# Reshaping a nanobody against a Chitinophaga receiver domain

The target was a response regulator receiver domain-containing protein from Chitinophaga.

Target sequence: MTPSFLPGRFQNITRKKLLLIDADVCFGASLKEALAQVHYDVDWELDHKAALQRAQSTPYSLVLMDDHVHGTAVPELIREMQHPHKPQIIVYGTALIATEEEDCIAAGATGFLTKCTDDISSLVIKIIGLTARPNFPCDN

Starting nanobody, numbered sequentially along the chain: QVQLVESGGGLVQPGGRLRLSCAASGFTVPPLLMQWYRQSPGTERELVAAILITSGSTDYGDSVKGRFTISRDNAKTTVYLEMNSLKPEDTATYYCSAYDDGDFYWGRGTQVTVSS

Predicted structure:
């Protein structure tokens, strides 16, 4: 007797949903794969209009976006993605320009990270660290 | 029941070294990521070092790069922090953390004091 189908049931593991916005097909694919290995459920969009539609319909816990999004300024996209679900938002870029980071933080980004094309694992570690909401034992 | 137990803290002179250990128990499989954070009174908590447990890939805070090394044992249940060339600025409570499927777990911390 073979086991019957289990109806799509996960072993009660709830993955956090992540929206990745990156038009770089090679980097985006590698980053999506690396994030899946730490159990994110990643939806990947190359286009900001598609990304906004998904962000409005799906309560992502995290939006992760490249600092160069075709057809819009990244701070504007950050502001639009705050509603209705208020995900955490992390921006990453290949070169850090001080005004770019400041504008992203002012728009509501959780953080800004340097894009490490040769070390995606380091980027994943930093993403996890920025999203932490621990009850630290910080009292003295 | 998940537990993280730090050990190896203490008082050391500037330029000295210490090795911290964090033993993880109560996980059914090794956690995905283990980290060291530190915090001094009146400051925000700072990432010191992290290791992705399966791959062994590491990352470090800028202030400790080249001086501190994170590693894991073969059973992937204990992580270590080797701290070399210690400075007074390294004085803090050091906390072990484990990340598993969206949840963070914390140890109680171990004190490191670097003073002449």
């Amino acid at each position: 007797m073979t086991p019957s189908f289990l109806p799509g049931r996960f072993q009660n593991i709830t993955r956090k949903k992540l929206l990745l916005i990156d038009a770089d097909v090679c980097f985006g694919a590698s980053l999506k794969e690396a994030l899946a290995q730490v159990h994110y459920d990643v939806d990947w969009e190359l286009d900001h209009k598609a990304a906004l539609q998904r962000a409005q319909s799906t309560p992502y816990s995290l939006v992760l976006m490249d600092d160069h999004v075709h057809g819009t300024a990244v701070p504007e996209l950050i502001r639009e993605m705050q509603h209705p679900h208020k995900p955490q938002i992390i921006v990453y870029g290949t070169a850090l320009i001080a005004t770019e980071e400041e504008d992203c933080i002012a728009a509501g980004a959780t953080g800004f990270l340097t894009k490490c094309t040769d070390d995606i694992s380091s980027l994943v570690i930093k993403i996890i660290g920025l999203t932490a909401r621990p009850n630290f034992p910080c009292d003295n | 029941q998940v537990q993280l137990v730090e050990s190896g803290g203490g008082l050391v002179q500037p330029g000295g070294r210490l090795r911290l250990s964090c033993a993880a128990s109560g996980f059914t499989v090794p956690p995905l990521l283990m980290q060291w954070y530190r915090q001094s009174p009146g400051t925000e908590r700072e990432l010191v070092a992290a290791i992705l447990i399966t791959s062994g890939s590491t990352d470090y805070g800028d202030s400790v790069k080249g001086r501190f090394t994170i590693s894991r044992d073969n059973a992937k249940t204990t992580v270590y922090l080797e701290m070399n060339s210690l400075k007074p600025e390294d004085t803090a409570t050091y906390y072990c953390s484990a990340y598993d499927d969206g949840d963070f777990y914390w140890g109680r911390g171990t004190q490191v004091t670097v003073s002449s």

Every structure and effect on binding here was a computed estimate, presumably reasonable but never measured.

## Step 1: T28P+L32Q+S57A

In the binder's CDR1, Leu32 rested against the target's Val38 and His39, while Thr28 had no steady partner. Ser57, in CDR2, grazed target Ser121 and Ile125.

The triple mutant was expected to bind more avidly than the start, and it became the working design. Gln32 kept both neighbors and added a hydrogen bond to target His39, while Pro28 and Ala57 gained nothing. That bond, impossible for a leucine side chain, was the likeliest explanation, although the pose also shifted.

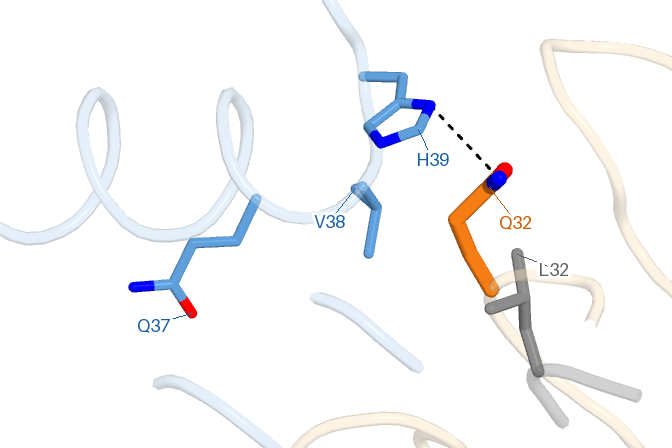
L32Q beside target Gln37, Val38 and His39, with the old side chain gray, the new one orange and target residues blue. Only one of the repeated predictions is pictured each time, with dashes for its possible hydrogen bonds; the discussion ignores those that don't recur across predictions.

## Step 2: D101N+F104H

Over in CDR3, Asp101 hydrogen-bonded to target His39, and Phe104 lay against target Ile128 and Ala132.

Modeling suggested that the binder gained affinity, so both replacements were carried forward. Asn101 preserved the bond, and His104 kept the packing while adding a hydrogen bond to target Thr131. A ring with polar nitrogens plausibly suited this mixed surface. The binder also moved, bringing its Gln39 against target Phe136 and its Tyr99 against target Val38.

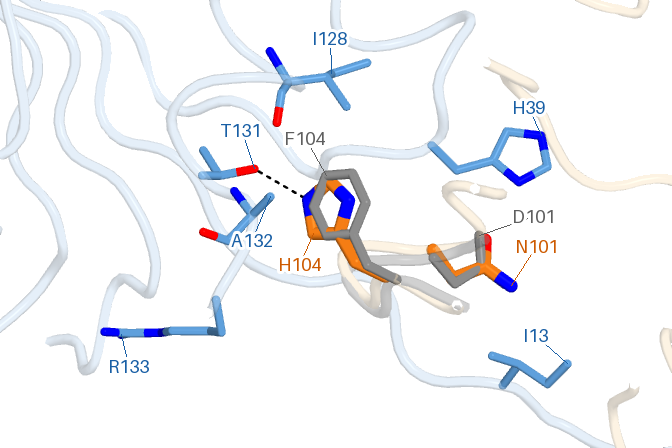
D101N+F104H near target His39, Ile128, Thr131 and Ala132.

## Step 3: A50P+L52Y+D59N

All three CDR2 residues touched the target's helical Ile125. Leu52 also met target Ser121, while Asp59 formed a hydrogen bond with target Ser122 and a salt bridge with Lys126.

Against the working design, the prediction was far worse, and the set was dropped. No reliable pose emerged. Proline might have distorted the backbone, tyrosine might have crowded the helix, and asparagine lacked the charge for a salt bridge.

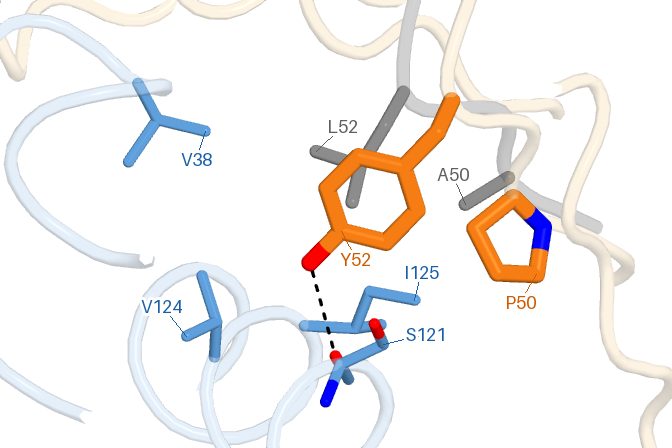
A50P+L52Y near target Ser121, Val124 and Ile125.

## Step 4: F27Y+L33W

Back in CDR1, Phe27 had no lasting contact, and Leu33 leaned on target Ile128.

This mutant was expected to bind far less avidly than the working design and was set aside. It could not be placed with confidence. Perhaps tryptophan was too bulky beside the helix, though an effect of Tyr27 could not be excluded.

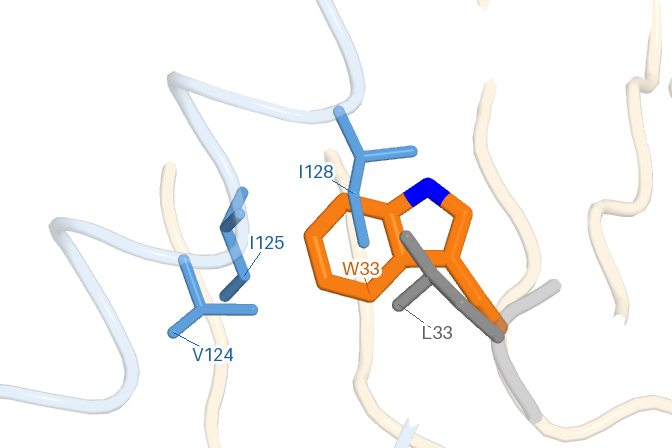
L33W beside target Val124, Ile125 and Ile128.

## Step 5: P28L+N101M

The binder's Pro28 had no regular partner, whereas Asn101 touched target Ile13 and hydrogen-bonded to His39.

Modeling suggested that the binder roughly retained its affinity, and the working design stood. Met101 touched both target residues without the bond. In a shifted pose, the backbone of Leu28 bonded to target Gln11, and binder Val2 reached target Arg9, but Asp59 lost its bond to target Ser122. Gains and losses may simply have canceled.

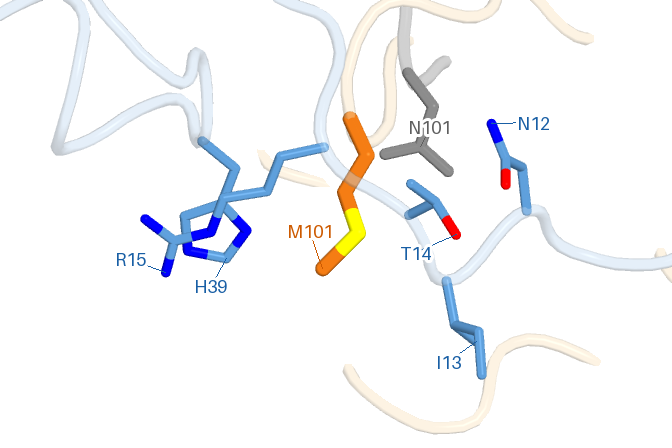
N101M near target Ile13 and His39.

## Step 6: Y99F+N101D

Tyr99, in CDR3, sat among target Val38, Tyr40 and Ile128 and hydrogen-bonded to the Val38 backbone. Asn101 still met target Ile13 and His39.

The computed comparison favored this pair, which joined the working design. Phe99 kept only Tyr40 and Ile128, and the restored Asp101 kept only the His39 bond. So the contacts did not explain the gain. Burying a hydroxyl might have cost more than its bond repaid, or the returning charge might have helped.

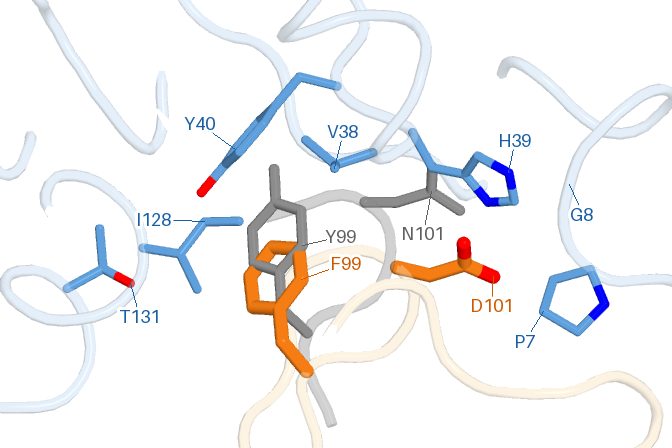
Y99F+N101D among target Val38, His39, Tyr40 and Ile128.

## Step 7: L33Q+T58A+D101N

The binder's Leu33 now contacted target Ile125 and Ile128. Thr58, in CDR2, brushed that same Ile125, and Asp101 bonded to target His39.

The mutant was expected to bind about as well as the working design and was not adopted. Gln33 kept its neighbors and bonded to the Ile125 backbone, while Ala58 and Asn101 behaved like their predecessors. Elsewhere, binder Tyr37 gained a bond to target Gly129, but Ala50 and Asp59 lost some packing, possibly an even trade.

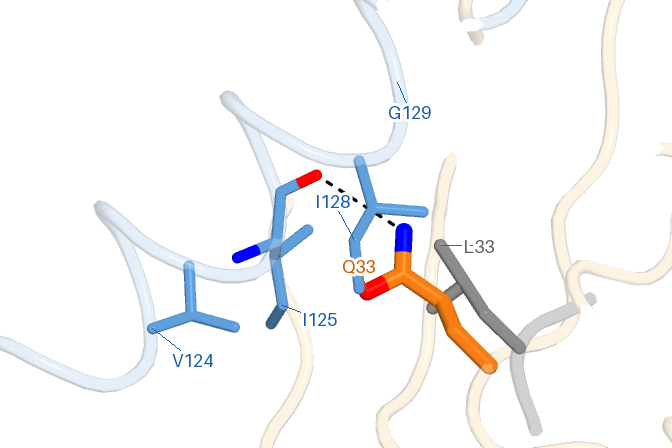
L33Q beside target Ile125, Ile128 and Gly129.

## Step 8: Q32I+T58G

The binder's Gln32 lay against target Val38 and hydrogen-bonded to His39, while Thr58 only skimmed target Ile125.

Modeling suggested a large loss of affinity, and the working design stayed. Ile32 preserved the packing without the bond, and Gly58 had no steady contact. The missing bond was a reasonable suspect, but glycine might also have loosened CDR2.

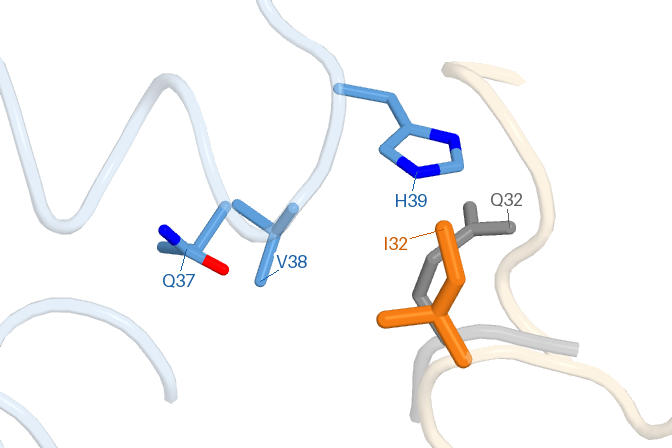
Q32I beside target Gln37, Val38 and His39.

## Step 9: P28D+Q32I

Here the same replacement of Gln32, the partner of target Val38 and His39, came with a change at the binder's unengaged Pro28.

Relative to the working design, the prediction was again far worse, and neither was kept. Asp28 reached target Phe10, binder Leu52 lost target Ser121, and Ile32 again lacked the bond. Two setbacks sharing Ile32 pointed toward the glutamine amide as important, though neither isolated it.

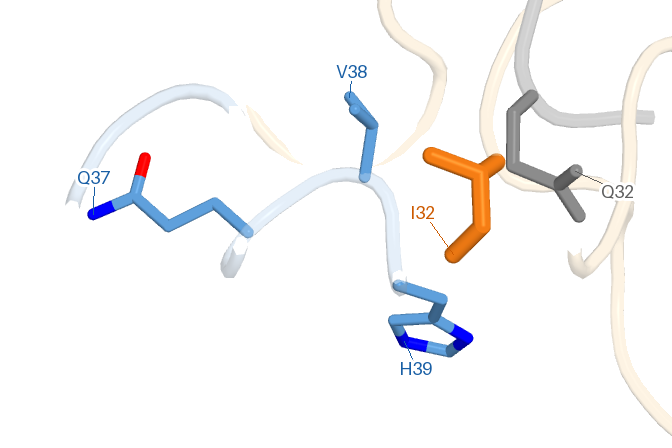
Q32I with target Gln37, Val38 and His39.

## Step 10: L52P+D100E

Leu52, in CDR2, covered target Ser121 and Ile125, while Asp100, in CDR3, had no consistent contact.

This mutant was expected to bind much less avidly than the working design and was discarded. With no trustworthy pose, the cause remained a guess. Proline would have removed both leucine's reach and a backbone hydrogen-bond donor, perhaps disturbing CDR2.

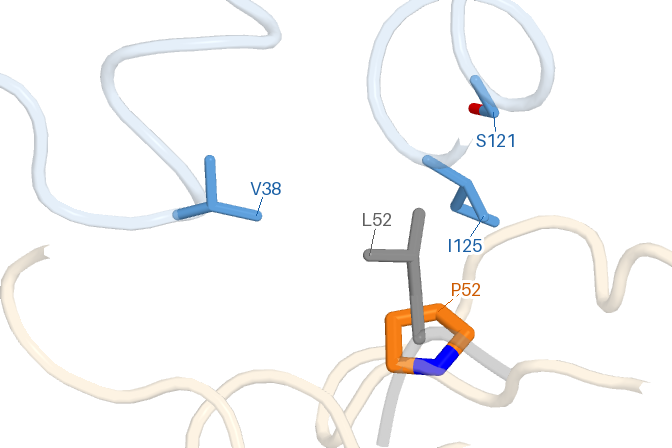
L52P near target Val38, Ser121 and Ile125.

## Step 11: D101Y+G102R

In CDR3, Asp101 held its bond to target His39, and Gly102 lay just within reach of target Lys16.

In the model, the binder lost much of its affinity, so the working design was unchanged. Tyr101 touched target Ile13 and His39 without that bond, and the Arg102 backbone bonded to Lys16. The pose shifted, and salt bridges from binder Asp59 to target Lys126 and from binder Asp103 to target Lys16 disappeared. A bulkier, more positive loop probably fitted poorly beside a lysine.

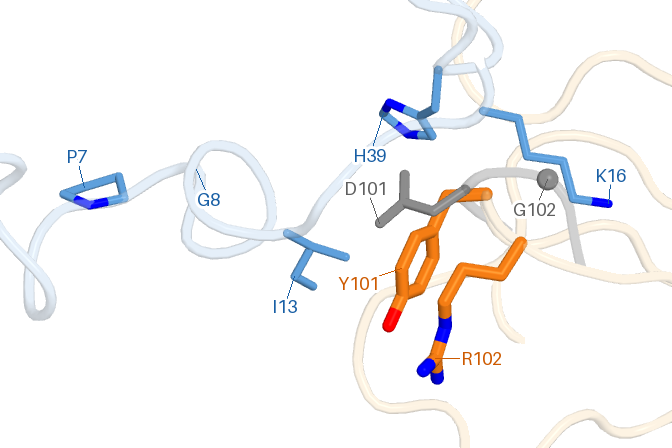
D101Y+G102R near target Ile13, Lys16 and His39.

## Step 12: Q32Y+F99I+D101E

The binder's Gln32 and Asp101 both hydrogen-bonded to target His39, and Phe99 nestled against target Tyr40 and Ile128.

Compared with the working design, this set was predicted to be far worse and was left behind. In the altered pose, Tyr32 touched target His39 and Ile128, Ile99 traded target Tyr40 for Ala132, and Glu101 hardly reached the target. Losing the bonds to His39 together with the aromatic pairing could have explained the decline.

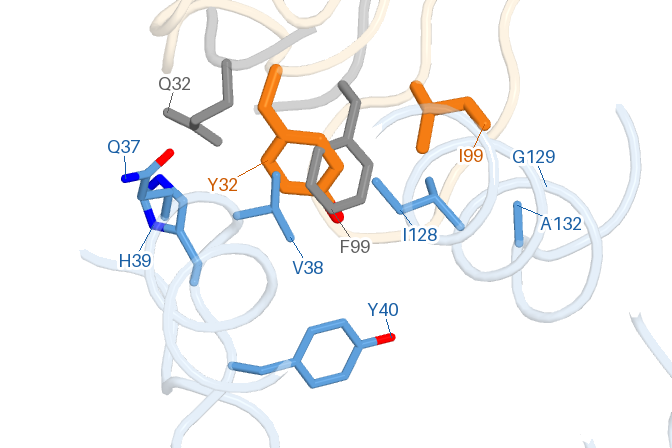
Q32Y+F99I among target His39, Tyr40, Ile128 and Ala132.

## Step 13: A57V+F99W

The binder's Ala57 made only glancing contact with target Ser121 and Ile125, while Phe99 spanned target Tyr40 and Ile128.

The mutant was expected to bind less avidly than the working design and was not retained. Val57 grazed only Ser121. Trp99 kept the packing and bonded to the target's Val38 backbone, as tyrosine had. That bond apparently offered no net advantage, perhaps because a smaller, nonpolar ring fitted more easily.

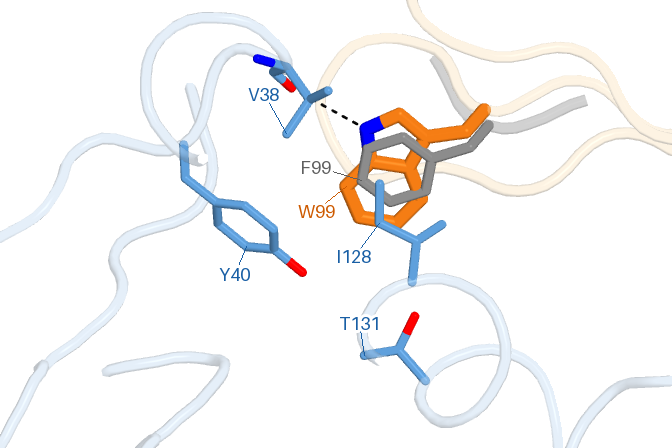
F99W among target Val38, Tyr40, Ile128 and Thr131.

## Step 14: L52V+A57V+G102L

The binder's Leu52 pressed on target Ser121 and Ile125, which Ala57 merely brushed, and Gly102 grazed target Lys16.

Modeling suggested a steep loss of affinity, leaving the working design in place. There was no dependable pose to inspect. Val52 might have been too short to cover the helix, or CDR3 might have needed glycine's flexibility.

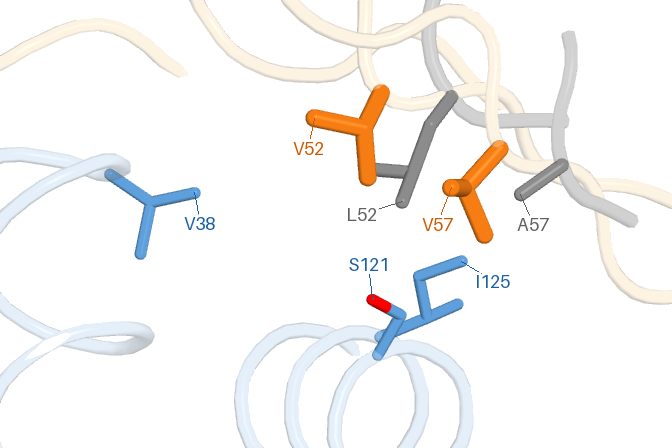
L52V+A57V near target Val38, Ser121 and Ile125.

## Step 15: D101L+G102V

These replacements concerned the binder's Asp101, bonded to target His39, and Gly102, at the edge of target Lys16.

The computed result fell far below the working design, and the pair was rejected. No convincing pose was found. Because nonpolar Met101 had been tolerated in step 5, suspicion leaned toward losing Gly102, although the replacements were never separated.

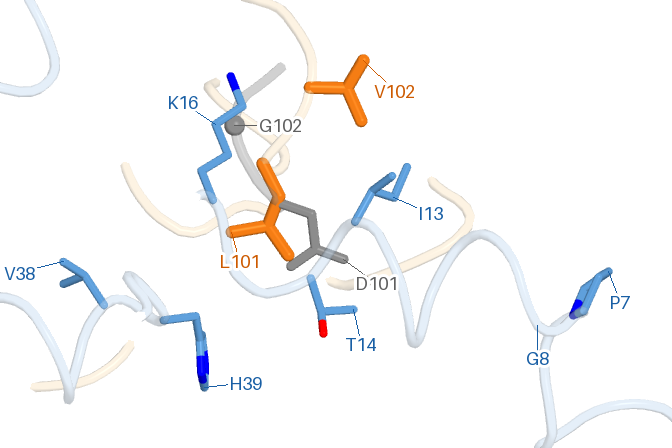
D101L+G102V near target Ile13, Lys16 and His39.

## The resulting design: T28P+L32Q+S57A+Y99F+F104H

The best design overall came from step 6. It had a confidently modeled interface and was predicted to bind far better than the start.

Final sequence: QVQLVESGGGLVQPGGRLRLSCAASGFPVPPQLMQWYRQSPGTERELVAAILITSGATDYGDSVKGRFTISRDNAKTTVYLEMNSLKPEDTATYYCSAFDDGDHYWGRGTQVTVSS

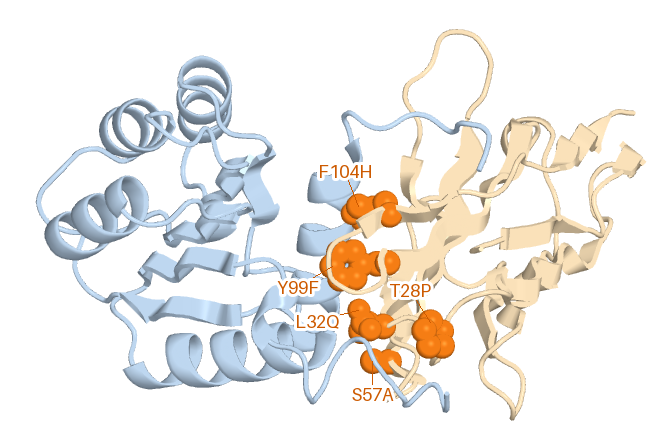
The whole final complex, with the target pale blue, the binder pale orange and side chains differing from the start as orange spheres.

## What this target wanted from a binder

Along the target helix bearing Ile125 and Ile128, the predictions favored modest nonpolar side chains: binder Leu33, Ala50 and Leu52, although glutamine was tolerated at 33. They preferred designs with Phe99 against target Tyr40 and Ile128, and with His104 bonding to target Thr131.

Around that core, they favored polar partners: Gln32 and Asp101 for target His39, with asparagine also plausible at 101, and acidic Asp59 and Asp103 for target Lys126 and Lys16, respectively. Framework Arg45, Tyr95 and Trp106 added packing against the target's Phe136–Pro137 loop.

They disfavored designs with proline at binder positions 50 or 52, other substitutes for Leu52, tryptophan at 33, isoleucine or tyrosine at 32, or larger residues in place of Gly102. Since every replacement came with others, each of these preferences remained an inference.